# Designing a minibinder against a PucR family transcriptional regulator

Our target is a PucR family transcriptional regulator: MSDLIDFTQGGASTAENWRERVLDGVGRRLDQMVASQEVTDFSGEAGRATVNAMADAVLRANRINDRLGAFYTTDRVRKVLGDVSRQAVSERVKNHRLLRVKTADGVVLFPAFQFINGAVAPGLQHLLSVLLGTGVDGWTVTYWLTARLAQLGESTALEVLASGDSDRIAELGKLAATDAAGWHAAA

Our starting binder is: MSPEEFKREREEIIEEFREYMRLVPKRRQAFGEDAPSTEEERRFLDYLRERMRRLMERYRRFLASQ

In silico complex, binder last:
């Protein structure tokens, strides 16, 4: 049985199917970029560099998925953001710029997936402002970001952001606005 | 489902998330903040995520039908 919490599926046959879907998608995107002349260097050196960059992106995406259950304490978040004060963290939470959750006994935690290179990812920042602005709790937003949704082609919001695909990211933003409107009606 | 029913069912699922996450800091302390989820954690979280997914889809369909 595949490992369901990490949003990755286990087993060799499952891995092969995943690889085939990814390669097919990458191929279609590369065809578009060549047709639009965004890619014009077809040398072997450029190809190898491109493959290496894509492998690095896959490793980053899998690390995020592997860490979807990982949570940082406030002290760890302070270090990640460059030794900021507790007040700076609190202010970011208050202004919907940082996703904070609490356990049933009040322990404050921060989903680790929101941090990339010592900052909250810019695309995620916008989604947080829209979703947290509805007044729902941080767990609802954490679910929304990590769930595989049919509206996203069975991708998660985090995977769409990591893809860098501007059309998919725009559709993600529309979905967030639509869901947020529905959440306001339920607030 | 009504907005009131959506909120009630959502809050029920979230309370289970909150109770489950009460145990997470203790395990992370033992294995570090970067330790991968256990298989048991993965199954339970996927169960709750699937419940929330179905709830949100029901609510989206309700709103679209208005």

Every structure and every shift in binding we discuss is a prediction, not a measurement.

## Mutant 1

We begin with R to F at binder position 10. R10 lies against the target's V136, forms a salt bridge with D137 and hydrogen-bonds to T140.

The change is predicted to be strongly deleterious, and no reliable binding pose emerges. A bulky, nonpolar ring probably suits these polar partners poorly. The starting design remains the current lead.

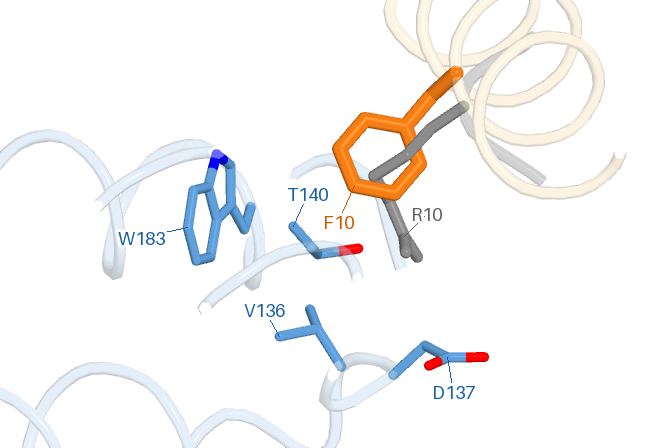
R to F at position 10, with the old side chain gray, the new one orange, and target residues V136, D137 and T140 blue. Dashes in these pictures mark polar contacts in a single prediction; the text follows the consensus of the predictions, so the two can differ.

## Mutant 2

Next come L to R at position 23 and R to G at position 53. L23 has no lasting target contact, and R53 only grazes the target's R148.

The modelled interaction gets weaker. G53 brushes target A147 and L149, the binder shifts, and its R10 loses the salt bridge to target D137. Glycine may loosen the second helix, though either change could be responsible.

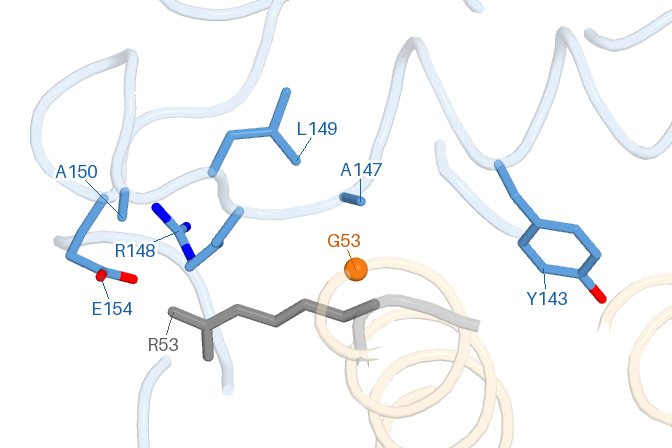
R to G at position 53, near target A147, R148 and L149.

## Mutant 3

Now take E to W at position 40, which has no steady partner, and R to E at position 53, beside target R148.

Together they are predicted to impair binding. W40 finds no partner, E53 rests on target A147, and in the shifted pose binder M21 leaves target F71. Losing that nonpolar contact may contribute.

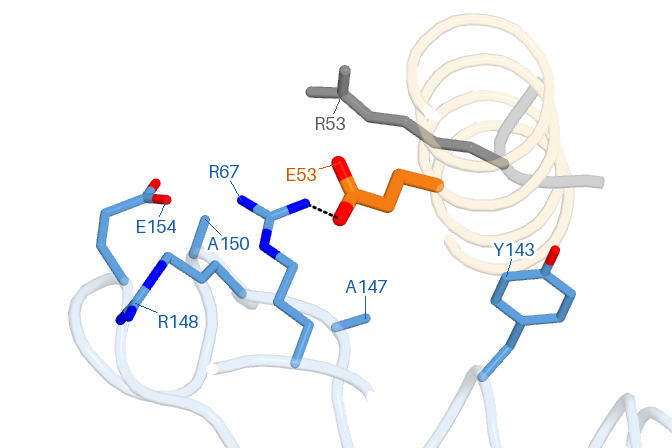
R to E at position 53, near target R67, A147 and R148.

## Mutant 4

What about M to Y at position 52? M52 sits against the target's Y143.

The modelled interaction gets much weaker, with no dependable pose. Flexible methionine may fit a space that cannot take a rigid ring.

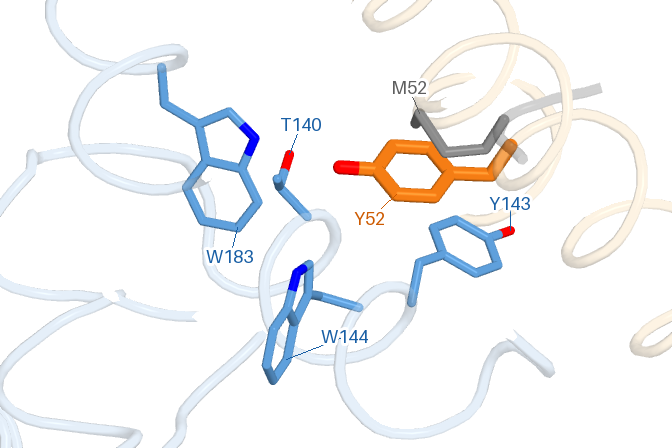
M to Y at position 52, near target Y143, W144 and W183.

## Mutant 5

Here we have K to M at position 7 and D to I at position 46. K7 skims target A186 and A187, while D46 has no regular partner.

The pair is predicted to impair binding severely, and the binder cannot be placed reliably. Both changes remove a charge, but such sparse contacts do not explain the loss.

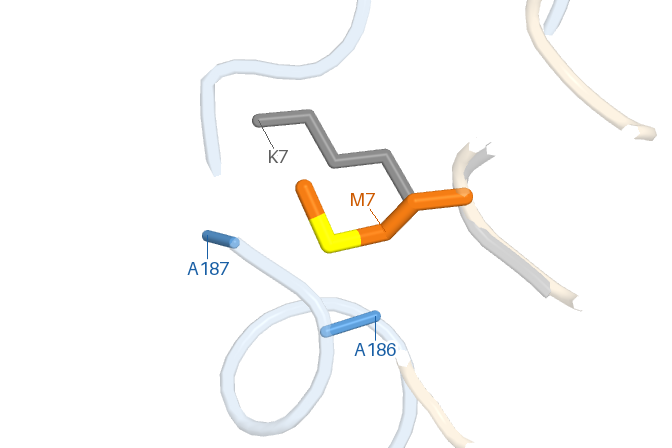
K to M at position 7, overlaid on the earlier pose, near target A186 and A187.

## Mutant 6

Consider R to F at position 49, where arginine leans on target Y143 and T146.

This is predicted to be strongly beneficial. F49 keeps both partners and adds target R67, L68 and A147. As the pose adjusts, binder L45 meets target R67 and L68, and binder D46 forms a salt bridge with R67. The ring probably fills a largely nonpolar patch while removing a positive charge near R67. This mutant becomes the current lead.

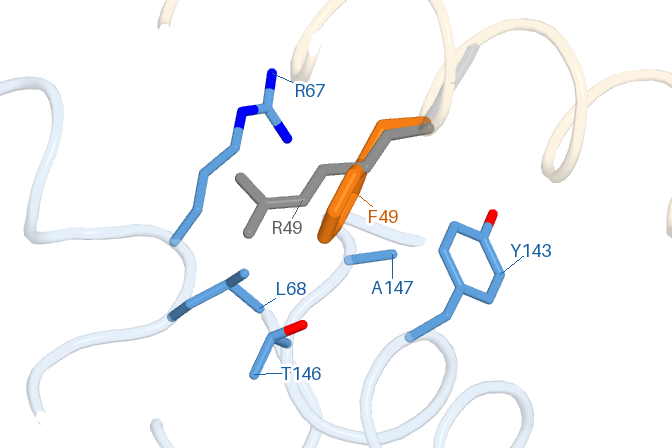
R to F at position 49, with the old binder overlaid on the new pose, among target R67, L68, Y143, T146 and A147.

## Mutant 7

On the first helix, we try F to D at position 17. F17 rests against target W139.

The change is predicted to be deleterious. D17 still touches W139 and even hydrogen-bonds to target Y143, but the pose moves and binder L45 loses target R67. Burying a charge among aromatic rings probably costs more than the hydrogen bond returns.

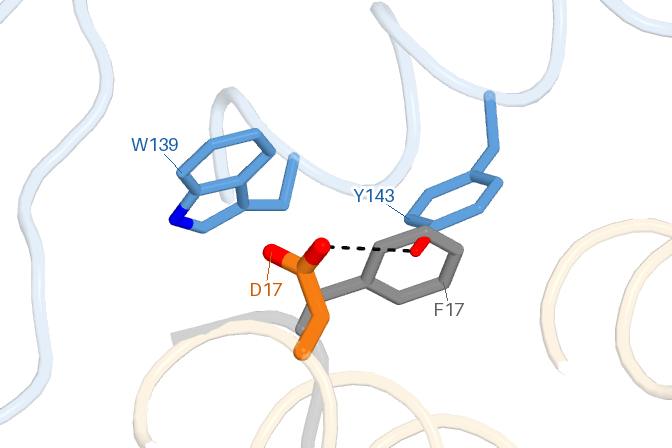
F to D at position 17, beside target W139 and Y143.

## Mutant 8

We combine P to S at position 36 with R to I at position 53. P36, in the loop, touches target A61, and R53 has a backbone hydrogen bond with target Y143.

Predicted binding is greatly impaired. S36 loses contact, I53 meets target A147, and the shifted binder loses the salt bridge from its E33 to target R76. A looser loop could be the cause, but we cannot separate the changes.

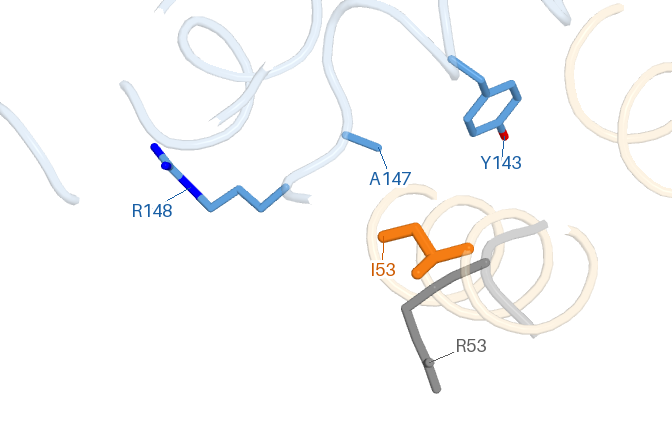
R to I at position 53, near target Y143, A147 and R148.

## Mutant 9

Next are F to Y at position 17 and E to D at position 19. The old residues touch target W139 and A104, respectively.

The pair is predicted to be neutral, so the current lead stays. Y17 holds on to W139, while the shorter D19 hardly reaches A104. Keeping an aromatic ring at position 17 seems sufficient.

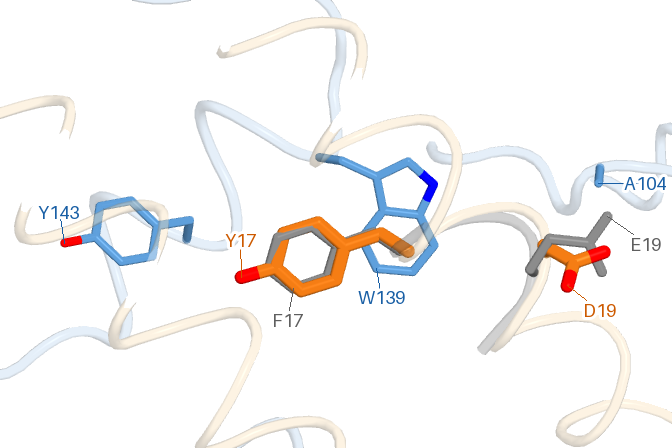
F to Y at position 17 and E to D at position 19, near target A104 and W139.

## Mutant 10

Now we make M to G at position 21 and D to S at position 34. M21 contacts target F71, T103 and W139, and D34 grazes target A70.

The modelled interaction gets stronger. Both new residues make only faint contact, but binder Y20 now reaches target W139, binder V24 meets target F71, and binder R42 meets target N65. Removing methionine may let its neighbors settle closer, though S34 could contribute. Both changes enter the current lead.

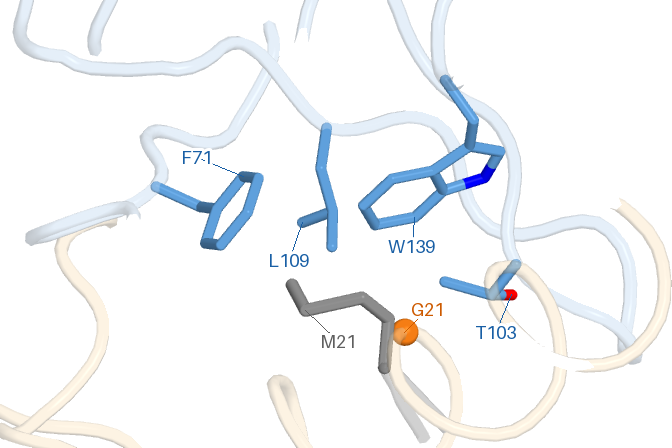
M to G at position 21, near target F71, T103, L109 and W139.

## Mutant 11

This mutant carries K to F at position 7 and R to N at position 10. In the current lead, K7 touches target A186, and R10 touches target V136 and T140.

Predicted binding is essentially unchanged, and we keep neither. F7 only brushes A186, while N10 hydrogen-bonds to T140. A small polar residue seems tolerable at position 10, where phenylalanine earlier was not.

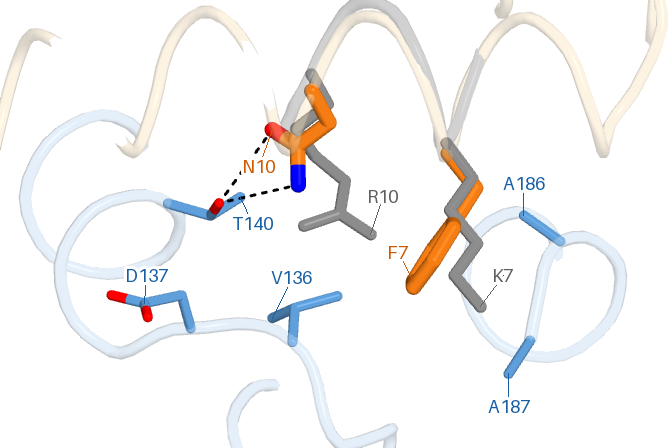
K to F at position 7 and R to N at position 10, near target T140 and A186.

## Mutant 12

We turn to P to I at position 25 and R to I at position 28. P25 scarcely reaches target V107, and R28 now has no stable partner.

These changes are predicted to improve binding. I25 nestles against target T103 and V107, and I28 against target F71. Binder Y20 also gains target L68 and F71. Better nonpolar coverage is a likely reason, and removing proline may steady the helix. This is now the current lead.

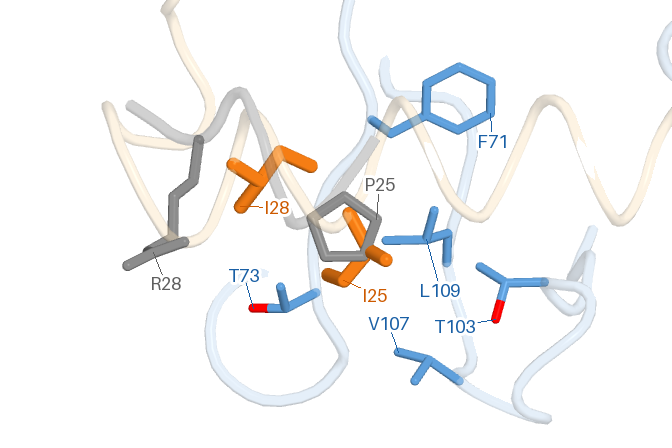
P to I at position 25 and R to I at position 28, near target F71, T103 and V107.

## Mutant 13

Take R to P at position 10 with Y to F at position 20. R10 now only skims target V136, T140 and W183, whereas Y20 lies against target L68, F71 and W139.

The combination is predicted to be highly deleterious, leaving no trustworthy pose. Proline may disrupt the first helix, or the tyrosine hydroxyl may matter.

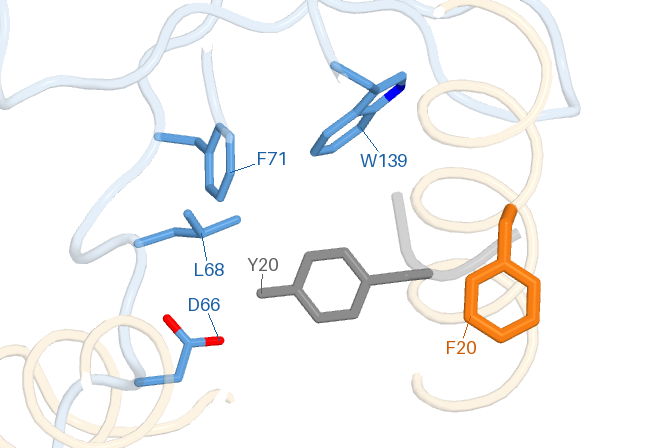
Y to F at position 20, overlaid on the earlier pose, near target L68, F71 and W139.

## Mutant 14

What happens with R to K at position 18? R18 touches target T103 and A104, shares a backbone hydrogen bond with A104, and forms a salt bridge with target D137.

The change is predicted to be neutral and is not carried forward. K18 retains everything except the salt bridge, which therefore looks dispensable.

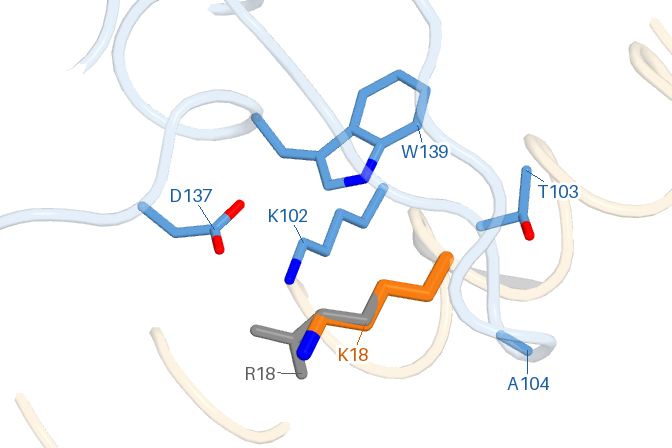
R to K at position 18, near target T103, A104 and D137.

## Mutant 15

Here are D to E at position 46 and F to Y at position 49. D46 pairs with target R67, and F49 occupies the patch around target L68 and Y143.

The modelled interaction holds about level, so the current lead stands. E46 preserves the salt bridge, while Y49 loses L68 and gains a hydrogen bond to target T146, perhaps an even trade.

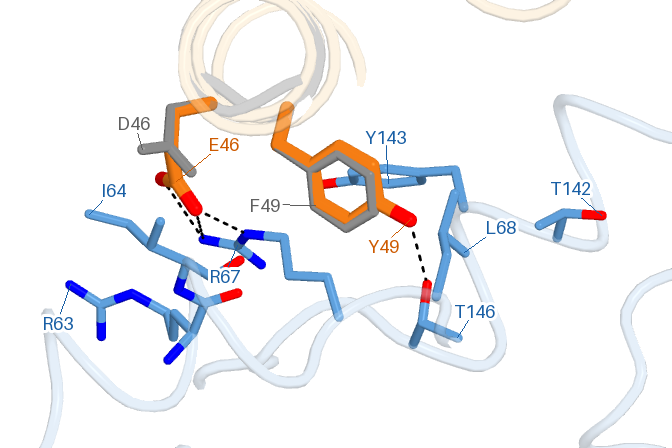
D to E at position 46 and F to Y at position 49, near target R67, L68 and T146.

## Mutant 16

We pair P to I at position 36 with L to P at position 45. P36 currently has no steady partner, while L45 lies on target R67 and L68.

The modelled interaction gets weaker. Although I36 reaches target W18 and V58, P45 keeps only a glancing contact with L68. Proline probably sacrifices packing and strains the second helix.

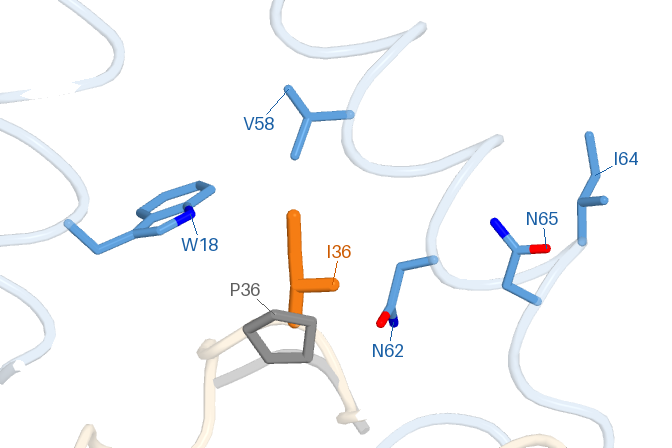
P to I at position 36, near target W18 and V58.

## Mutant 17

Now consider F to N at position 6 and Y to W at position 20. F6 rests on target W183 and A186, and Y20 on target L68, F71 and W139.

The pair is predicted to impair binding sharply, and no convincing pose remains. Asparagine may give up useful aromatic packing, tryptophan may be too large, or both.

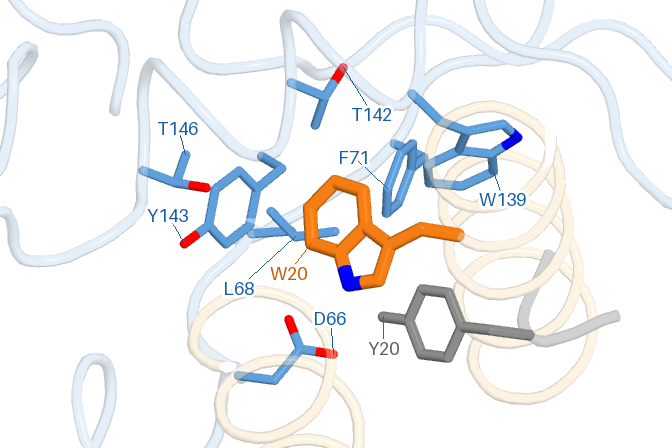
Y to W at position 20, overlaid on the earlier pose, near target L68, F71 and W139.

## What the predictions favor

Our best design is mutant 12, predicted to bind much more strongly than the start. It carries G21, I25, I28, S34 and F49.

Its sequence is: MSPEEFKREREEIIEEFREYGRLVIKRIQAFGESAPSTEEERRFLDYLFERMRRLMERYRRFLASQ

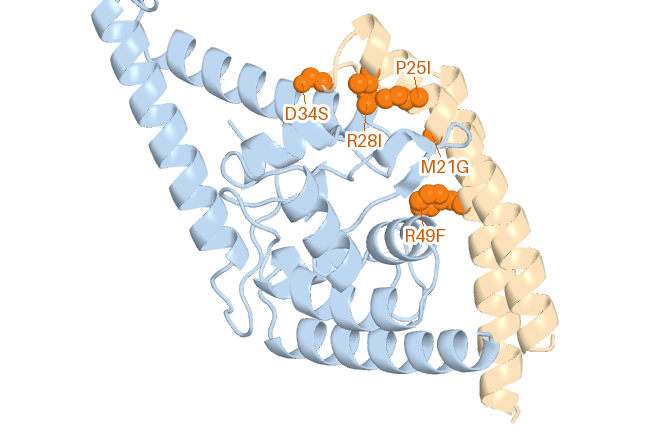
The final complex, with the target pale blue, the binder pale orange, and side chains that differ from the start as orange spheres.

So what does this target want? The clearest predicted preference is an aromatic ring at binder position 49, facing target R67, Y143 and T146. Beside it, binder L45 covers target L68, and an acid at position 46 pairs with target R67.

Along the first helix, the predictions favor a ring at position 17 against target W139, and binder Y20, V24, I25 and I28 across the surface around target F71 and V107. Glycine at position 21 may make room for them, though it and both isoleucines are tested only in pairs. Elsewhere, the best design keeps F6 on target W183, M52 on target Y143, and E33 paired with target R76.

The predictions disfavor phenylalanine at binder position 10, aspartate at 17 and tyrosine at 52. With less certainty, because the changes come in pairs, they also argue against replacing binder Y20 or R53, or adding proline within either helix.